# Minibinder variants against putative prefoldin from Diptera

Target, putative prefoldin: MSLTLNKLEDLHTQLLQDLEMYERQLQRMNAEISEYHQLKSTIVVIERDLREGFKTQVNVGANVFMKAKVPTTDKILINVGMNHYVEFSLEEALKFVDFRIRVLTKQNDVIREAIIKTKAKIKLALLCVQQ

Starting binder: GPKISREITLRQAVDILRDAGEEVEVPPELQGKEDEQLVEIELDPPDEPGNSELDITITILPN

A model of the two together, with the target as the first chain:
Amino acid sequence: MSLTLNKLEDLHTQLLQDLEMYERQLQRMNAEISEYHQLKSTIVVIERDLREGFKTQVNVGANVFMKAKVPTTDKILINVGMNHYVEFSLEEALKFVDFRIRVLTKQNDVIREAIIKTKAKIKLALLCVQQ
Amino acid sequence: GPKISREITLRQAVDILRDAGEEVEVPPELQGKEDEQLVEIELDPPDEPGNSELDITITILPN
Repeated sequence: MSLTLNKLEDLHTQLLQDLEMYERQLQRMNAEISEYHQLKSTIVVIERDLREGFKTQVNVGANVFMKAKVPTTDKILINVGMNHYVEFSLEEALKFVDFRIRVLTKQNDVIREAIIKTKAKIKLALLCVQQ
Repeated sequence: GPKISREITLRQAVDILRDAGEEVEVPPELQGKEDEQLVEIELDPPDEPGNSELDITITILPN
């Protein structure tokens, strides 16, 4: 058994693990971007249709219903990370969401580049094994 | 640590590098000769397990 062959096998294993890590990171960031897009859509609906509040009915048990009113919706709470919520006006919320999407998209591009480079290293390692 | 190397064609090396997003230009004197020109790929894998840092050197071989 060659020590060089063991090092190459260890490298190949680590590169596959790195690739898995990057792909998981990419999927998590894509999910977060999707959540911000969904939040943006919700804010637009609130601004367009629900700004003055709305009324609904709430089941309080045994099919007894109670009228409820959600008051005006000119501010919302957004989780800005680590379960810290900040109150935003609707205009501030849209700006924050757009900013977060831009930052996450830029980070996403960095991860995609790392994935491409890791795949190339895997290909090169395999070529050297096939002597 | 000990290095691992292999000879491949220039075309193979260029294809791998371009797939990795590298801008690669074939020297003018080698354009049209990519399938017959050999290069050496040299890998310098790390000594410690769990390390994926890899130094790669590609050298055009003399004909």

None of these binders was made or assayed; all structures and binding effects were computed.

## The binder's loops, helix and strand 3

The first step altered the binder by P46E, in a loop, and its predicted grip on the target stayed about the same. Neither version had a reliable bound position, so the exchange of a rigid ring for an acidic side chain could not be traced to contacts. The starting binder remained the parent, the design on which the next mutation was made.

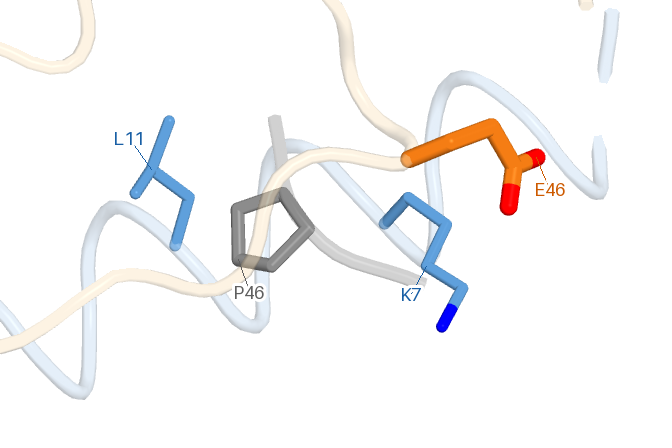
P46E beside target K7 and L11, with the old side chain in gray, the new one in orange and target residues in blue. These views use one predicted model apiece and draw its polar contacts as dashes; a bond that most other predictions lack is treated as absent in the text.

When the binder underwent D19T in helix 1 and I56E in strand 3, its complex was predicted to form less readily. Placement on the target was uncertain before and after. One mutation removed a charge and the other put a charge at a hydrophobic position, but their effects could not be separated. Both were dropped.

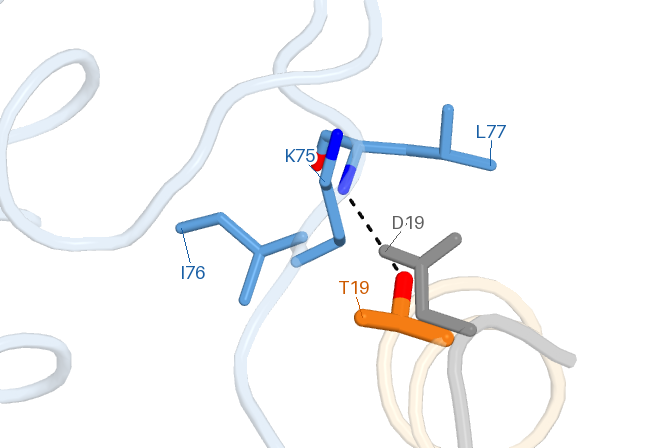
D19T with target K75, I76 and L77, the old binder overlaid on the new pose.

Next came N51S, which tended to leave modelled binding alone. It traded one small polar loop residue for another, and the binder still had no well-defined site. The parent was unchanged.

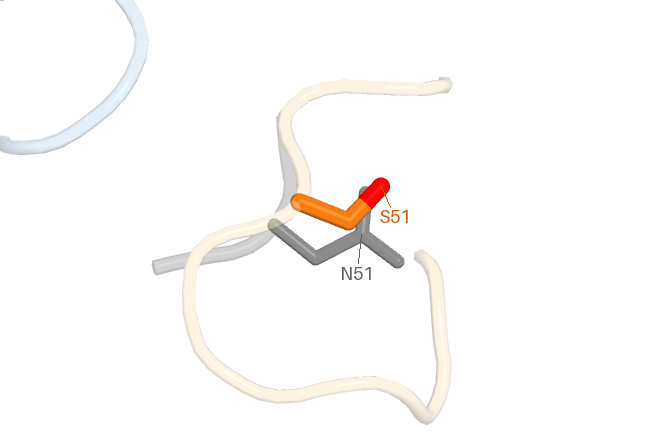
N51S, with no target residue near enough to be drawn.

## Strand 1 and the helix

For variant P2S, predicted affinity was similar to the parent's. The parent's contacts were uncertain, whereas the new serine, at the start of strand 1, rested against target T4. That contact brought no evident advantage, and P2 was retained.

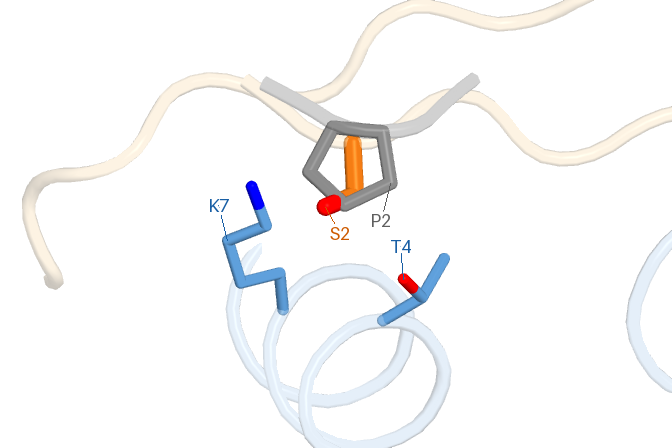
P2S beside target T4 and K7.

Relative to the parent, R6P made the computed interaction weaker. Neither model was dependable enough to assign contacts. Proline lacks a backbone NH and restricts backbone angles, so it may have disturbed strand 1 as well as removing a long, positively charged side chain. R6 stayed.

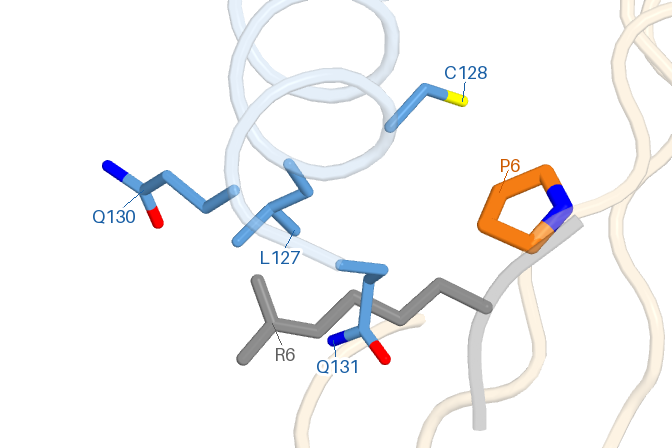
R6P with target L127, C128, Q130 and Q131.

The binder's helix was then altered by D19L, and its predicted grip loosened. With no trustworthy pose for either version, contacts offered no explanation. Unlike the earlier paired step, this one isolated position 19 and showed that aspartate was preferred there over hydrophobic leucine. The mutation was discarded.

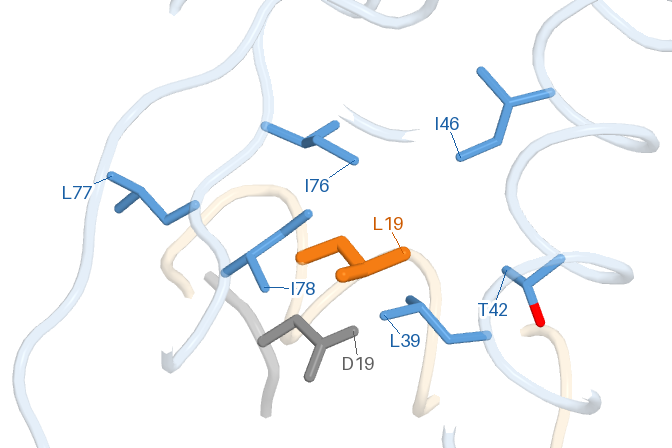
D19L with target L39, T42, I46, I76, L77 and I78, the old binder overlaid on the new pose.

## Strand 2 and the helix

With P45I in strand 2, the complex was expected to form far more readily. The proline version had no settled position, while the isoleucine packed against target K7, L8 and L11. Its branched, hydrophobic side chain suits a strand and probably matched the surface formed by the two leucines and the lysine's hydrocarbon stem. Removing proline may also have regularized the backbone. This variant became the parent.

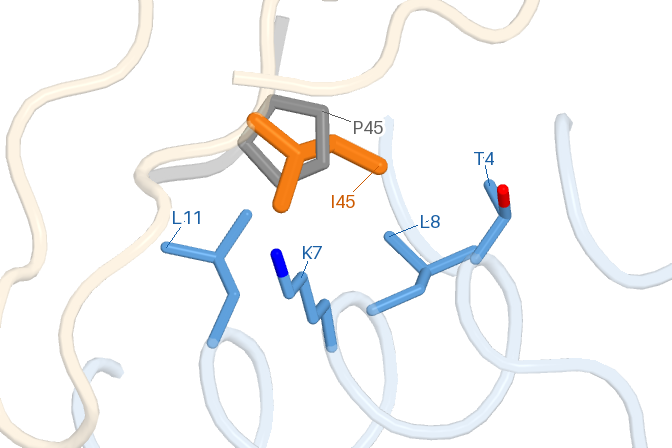
P45I with target T4, K7, L8 and L11.

The following step combined E22D and L43P, which worsened predicted binding greatly. In the parent, loop residue E22 formed a salt bridge with target K117, and L43 in strand 2 lay against target L124 and C128. The variant could no longer be placed reliably. Aspartate's shorter reach, the loss of leucine packing or a proline-distorted strand could each have contributed. Neither mutation was kept.

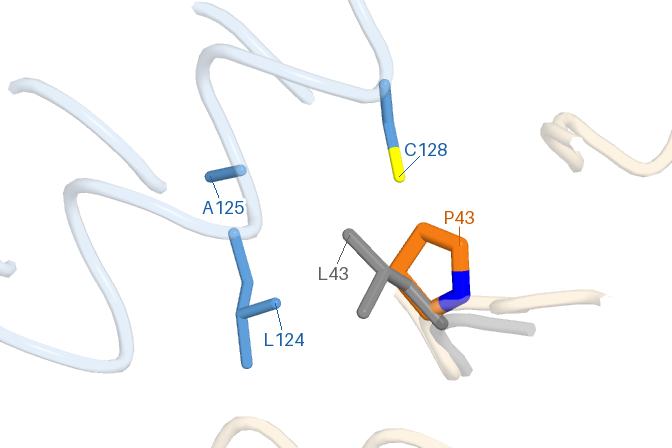
L43P with target L124, A125 and C128.

For the variant carrying I16A in the helix and E40R in strand 2, computed affinity was higher than the parent's. I16 had pressed against target K123 and L124, whereas alanine only grazed those residues and L127. Binder position 40 made no lasting target contact with either side chain.

Nearby, binder L17 gained packing with target L124, D19 with target K123, and A20 with target K119, while binder I41 and L43 lost contact with target L124. The smaller side chain may have let the helix settle differently, although the charge reversal could also have mattered. Both mutations entered the parent.

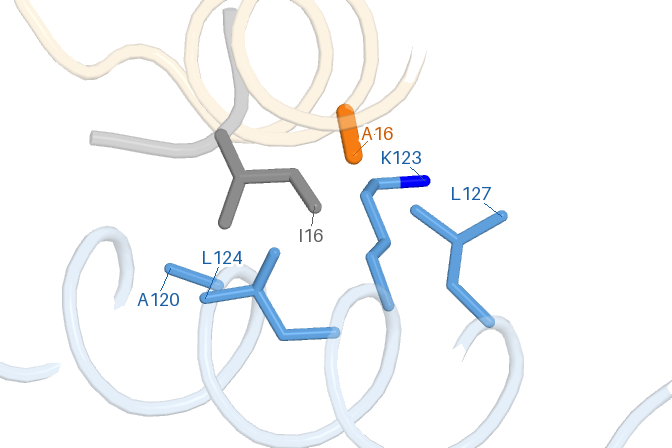
I16A with target A120, K123, L124 and L127.

## The strands and loops along the target's terminal helices

Relative to this parent, R6A made the predicted interaction neither stronger nor weaker. Arginine had hydrogen-bonded to the backbone of target L127 and Q130 and leaned on C128. Alanine packed with target C128 and Q131, and binder I8 also reached Q131. Either the hydrogen bonds contributed little or the new packing offset their loss. The parent kept R6.

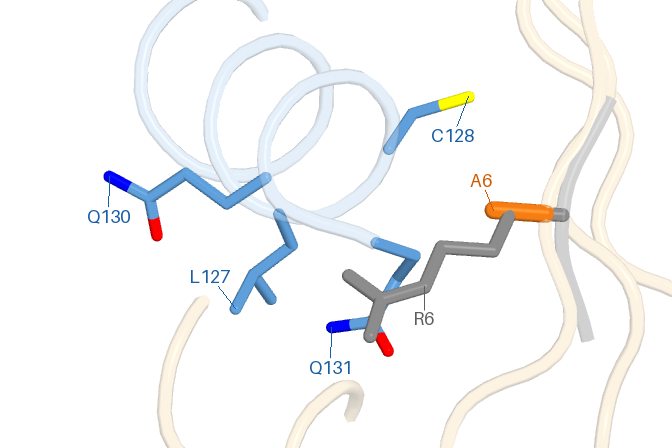
R6A with target L127, C128, Q130 and Q131.

A binder loop was altered by S52P, and the modelled grip remained much as it was. Serine had touched target Q14 and L15 and hydrogen-bonded to target D18, while proline held no consistent contact. This suggested that the serine's interactions were dispensable. The mutation was not carried forward.

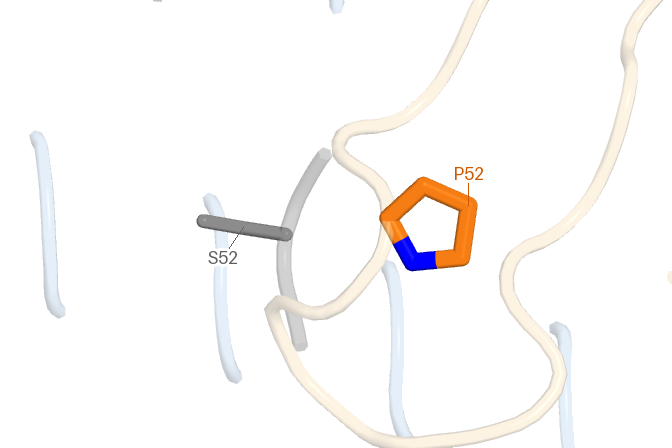
S52P, the old binder overlaid on the new pose, with no target residue near enough to be drawn.

When the binder underwent R6I and P46N, the complex was predicted to form less readily. Isoleucine lay against target L127, C128 and Q131 without arginine's hydrogen bonds, and asparagine lost the proline's contact with target L11. Binder L43 and L54 gained contact with target L8, and I45 with target L11, but binder P2, I4 and S52 parted from target K7, C128 and Q14, respectively. Since other replacements at positions 6 and 46 had been tolerated, the latter in the starting binder, neither mutation could be singled out. Both were dropped.

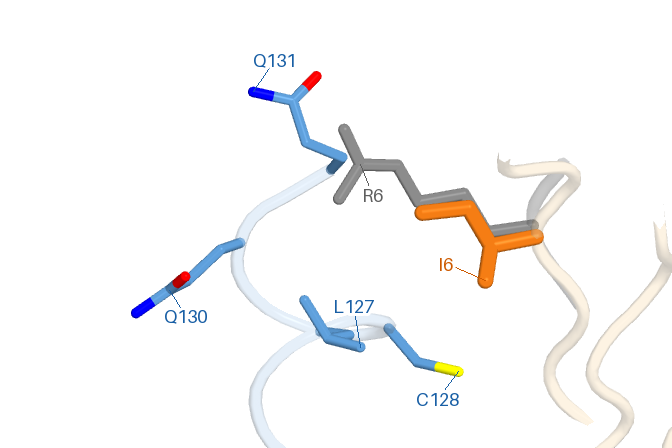
R6I with target L127, C128, Q130 and Q131.

Next came I45W, which tended to leave computed binding unchanged. In the current parent, I45 contacted target K7 and L8, and tryptophan extended that footprint to T4 and L11. Binder L43 also met target L8, and hydrogen bonds appeared between R6 and the target C128 backbone and between the L54 backbone and target K121. However, binder P2 lost target T4 and K7, and I4 lost target C128. The larger ring apparently redistributed contacts without net benefit, and I45 stayed.

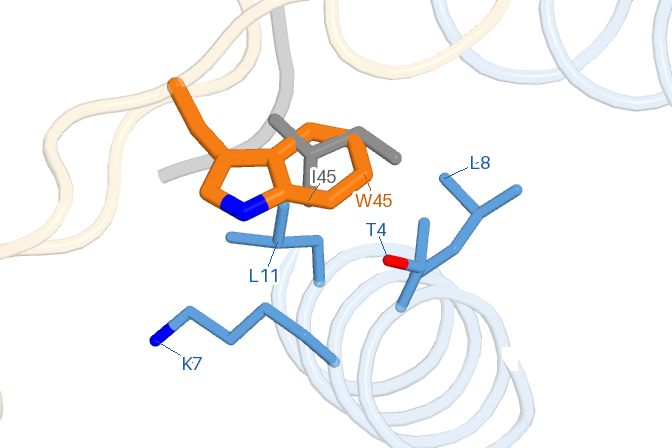
I45W with target T4, K7, L8 and L11.

Variant I4V had a predicted affinity similar to the parent's. In strand 1, isoleucine had spanned target L8 and C128, on the two terminal helices. The shorter valine only brushed target T4, C128 and V129, so close packing here seemed to matter little. The parent was unchanged.

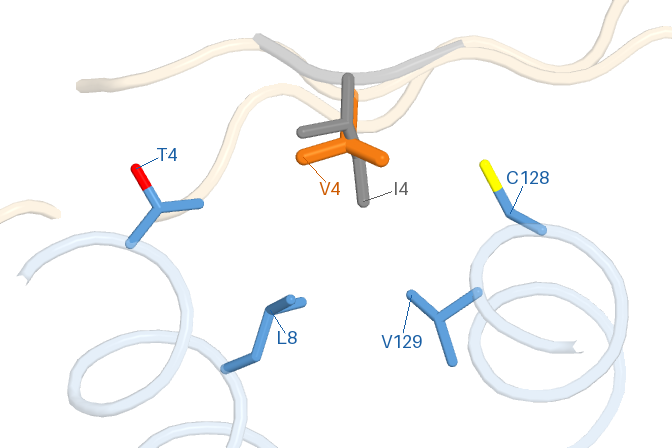
I4V with target T4, L8, C128 and V129.

## The loops near target I116 and K7

Relative to the parent, G21V made the modelled interaction far weaker. Glycine, in the loop after the helix, had scarcely reached target I116. Valine packed against it, but binder E22 lost its own contact with I116 and moved away from the like charge of target E113. These shifts did not readily explain so large a loss. The turn may have needed backbone angles that are easy for glycine and strained for valine. G21 was retained.

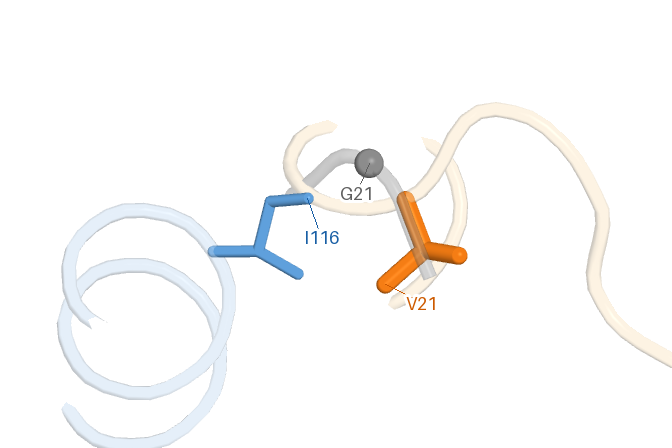
G21V beside target I116.

The binder was altered by R6Y in strand 1 and E22M in the loop, and its expected grip held about steady. Tyrosine replaced arginine's hydrogen bonds with one to the target L124 backbone and lay against target L127, C128 and Q131. Methionine gave up the salt bridge to target K117, avoided the like-charge approach to E113, and packed along target I116, K117 and A120. Binder I45 gained target L11, while binder L17, I41 and L43 lost target L124, C128 and A125, respectively. These exchanges may have cancelled out, and neither mutation was adopted.

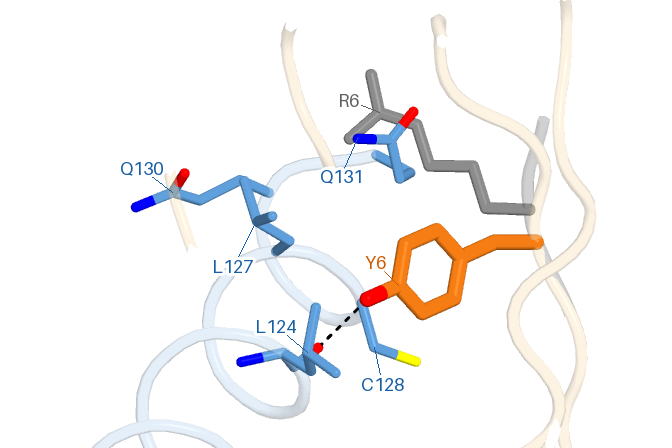
R6Y with target L124, L127, C128, Q130 and Q131.

With the loop mutation D47E, the complex was predicted to form about as readily as before. Both acidic side chains made a salt bridge with target K7, although binder P2 lost contact with target T4. The flexible lysine probably accommodated either length. D47 was kept.

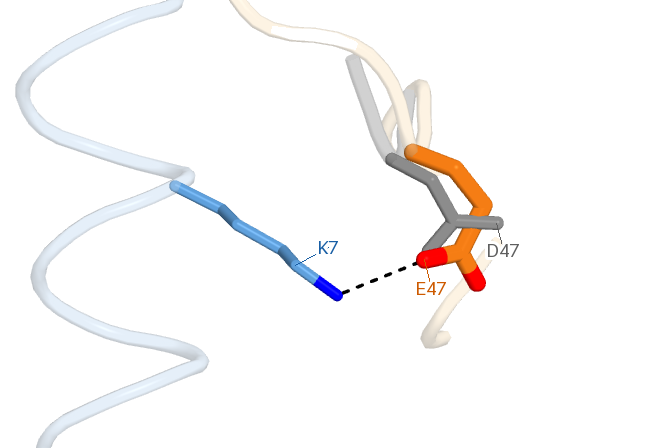
D47E beside target K7.

## The whole interface

The best-ranked design carried I16A, E40R and P45I. It had a confidently modelled interface and was predicted to bind far better than the starting binder.

Final binder: GPKISREITLRQAVDALRDAGEEVEVPPELQGKEDEQLVRIELDIPDEPGNSELDITITILPN

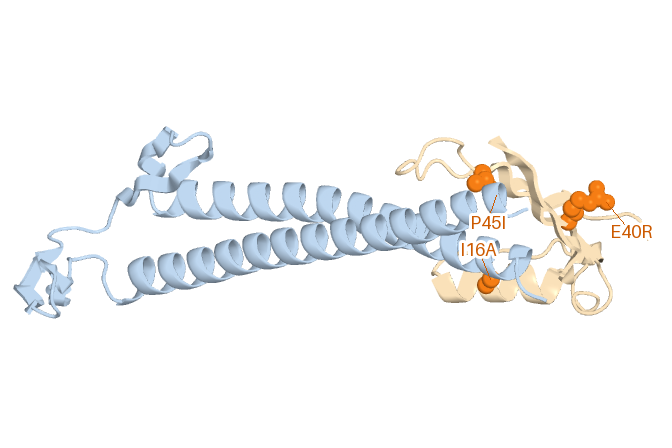
The final complex, with the target in pale blue, the binder in pale orange and side chains that differ from the start as orange spheres.

The predictions favored hydrophobic coverage of the target's terminal helices. The clearest preference was at binder position 45, facing target K7 and L8, where isoleucine far outperformed proline and tryptophan added nothing further. Binder L17, I41, L43, I56 and I58 covered the patch around target L124, A125 and C128, though none was changed alone. Alanine at 16 and arginine at 40 were favored as a pair.

Around this core, binder D19, E22 and D47 paired with target K123, K117 and K7, respectively. Aspartate was preferred to leucine at 19 in the starting binder, either acid served at 47, and methionine was tolerated at 22 alongside R6Y. Positions 4, 6 and 52 accepted some substitutions despite losing contacts. The predictions favored keeping glycine at 21, avoiding proline at strand positions 6 and 45, and avoiding the combinations D19T with I56E, E22D with L43P, and R6I with P46N.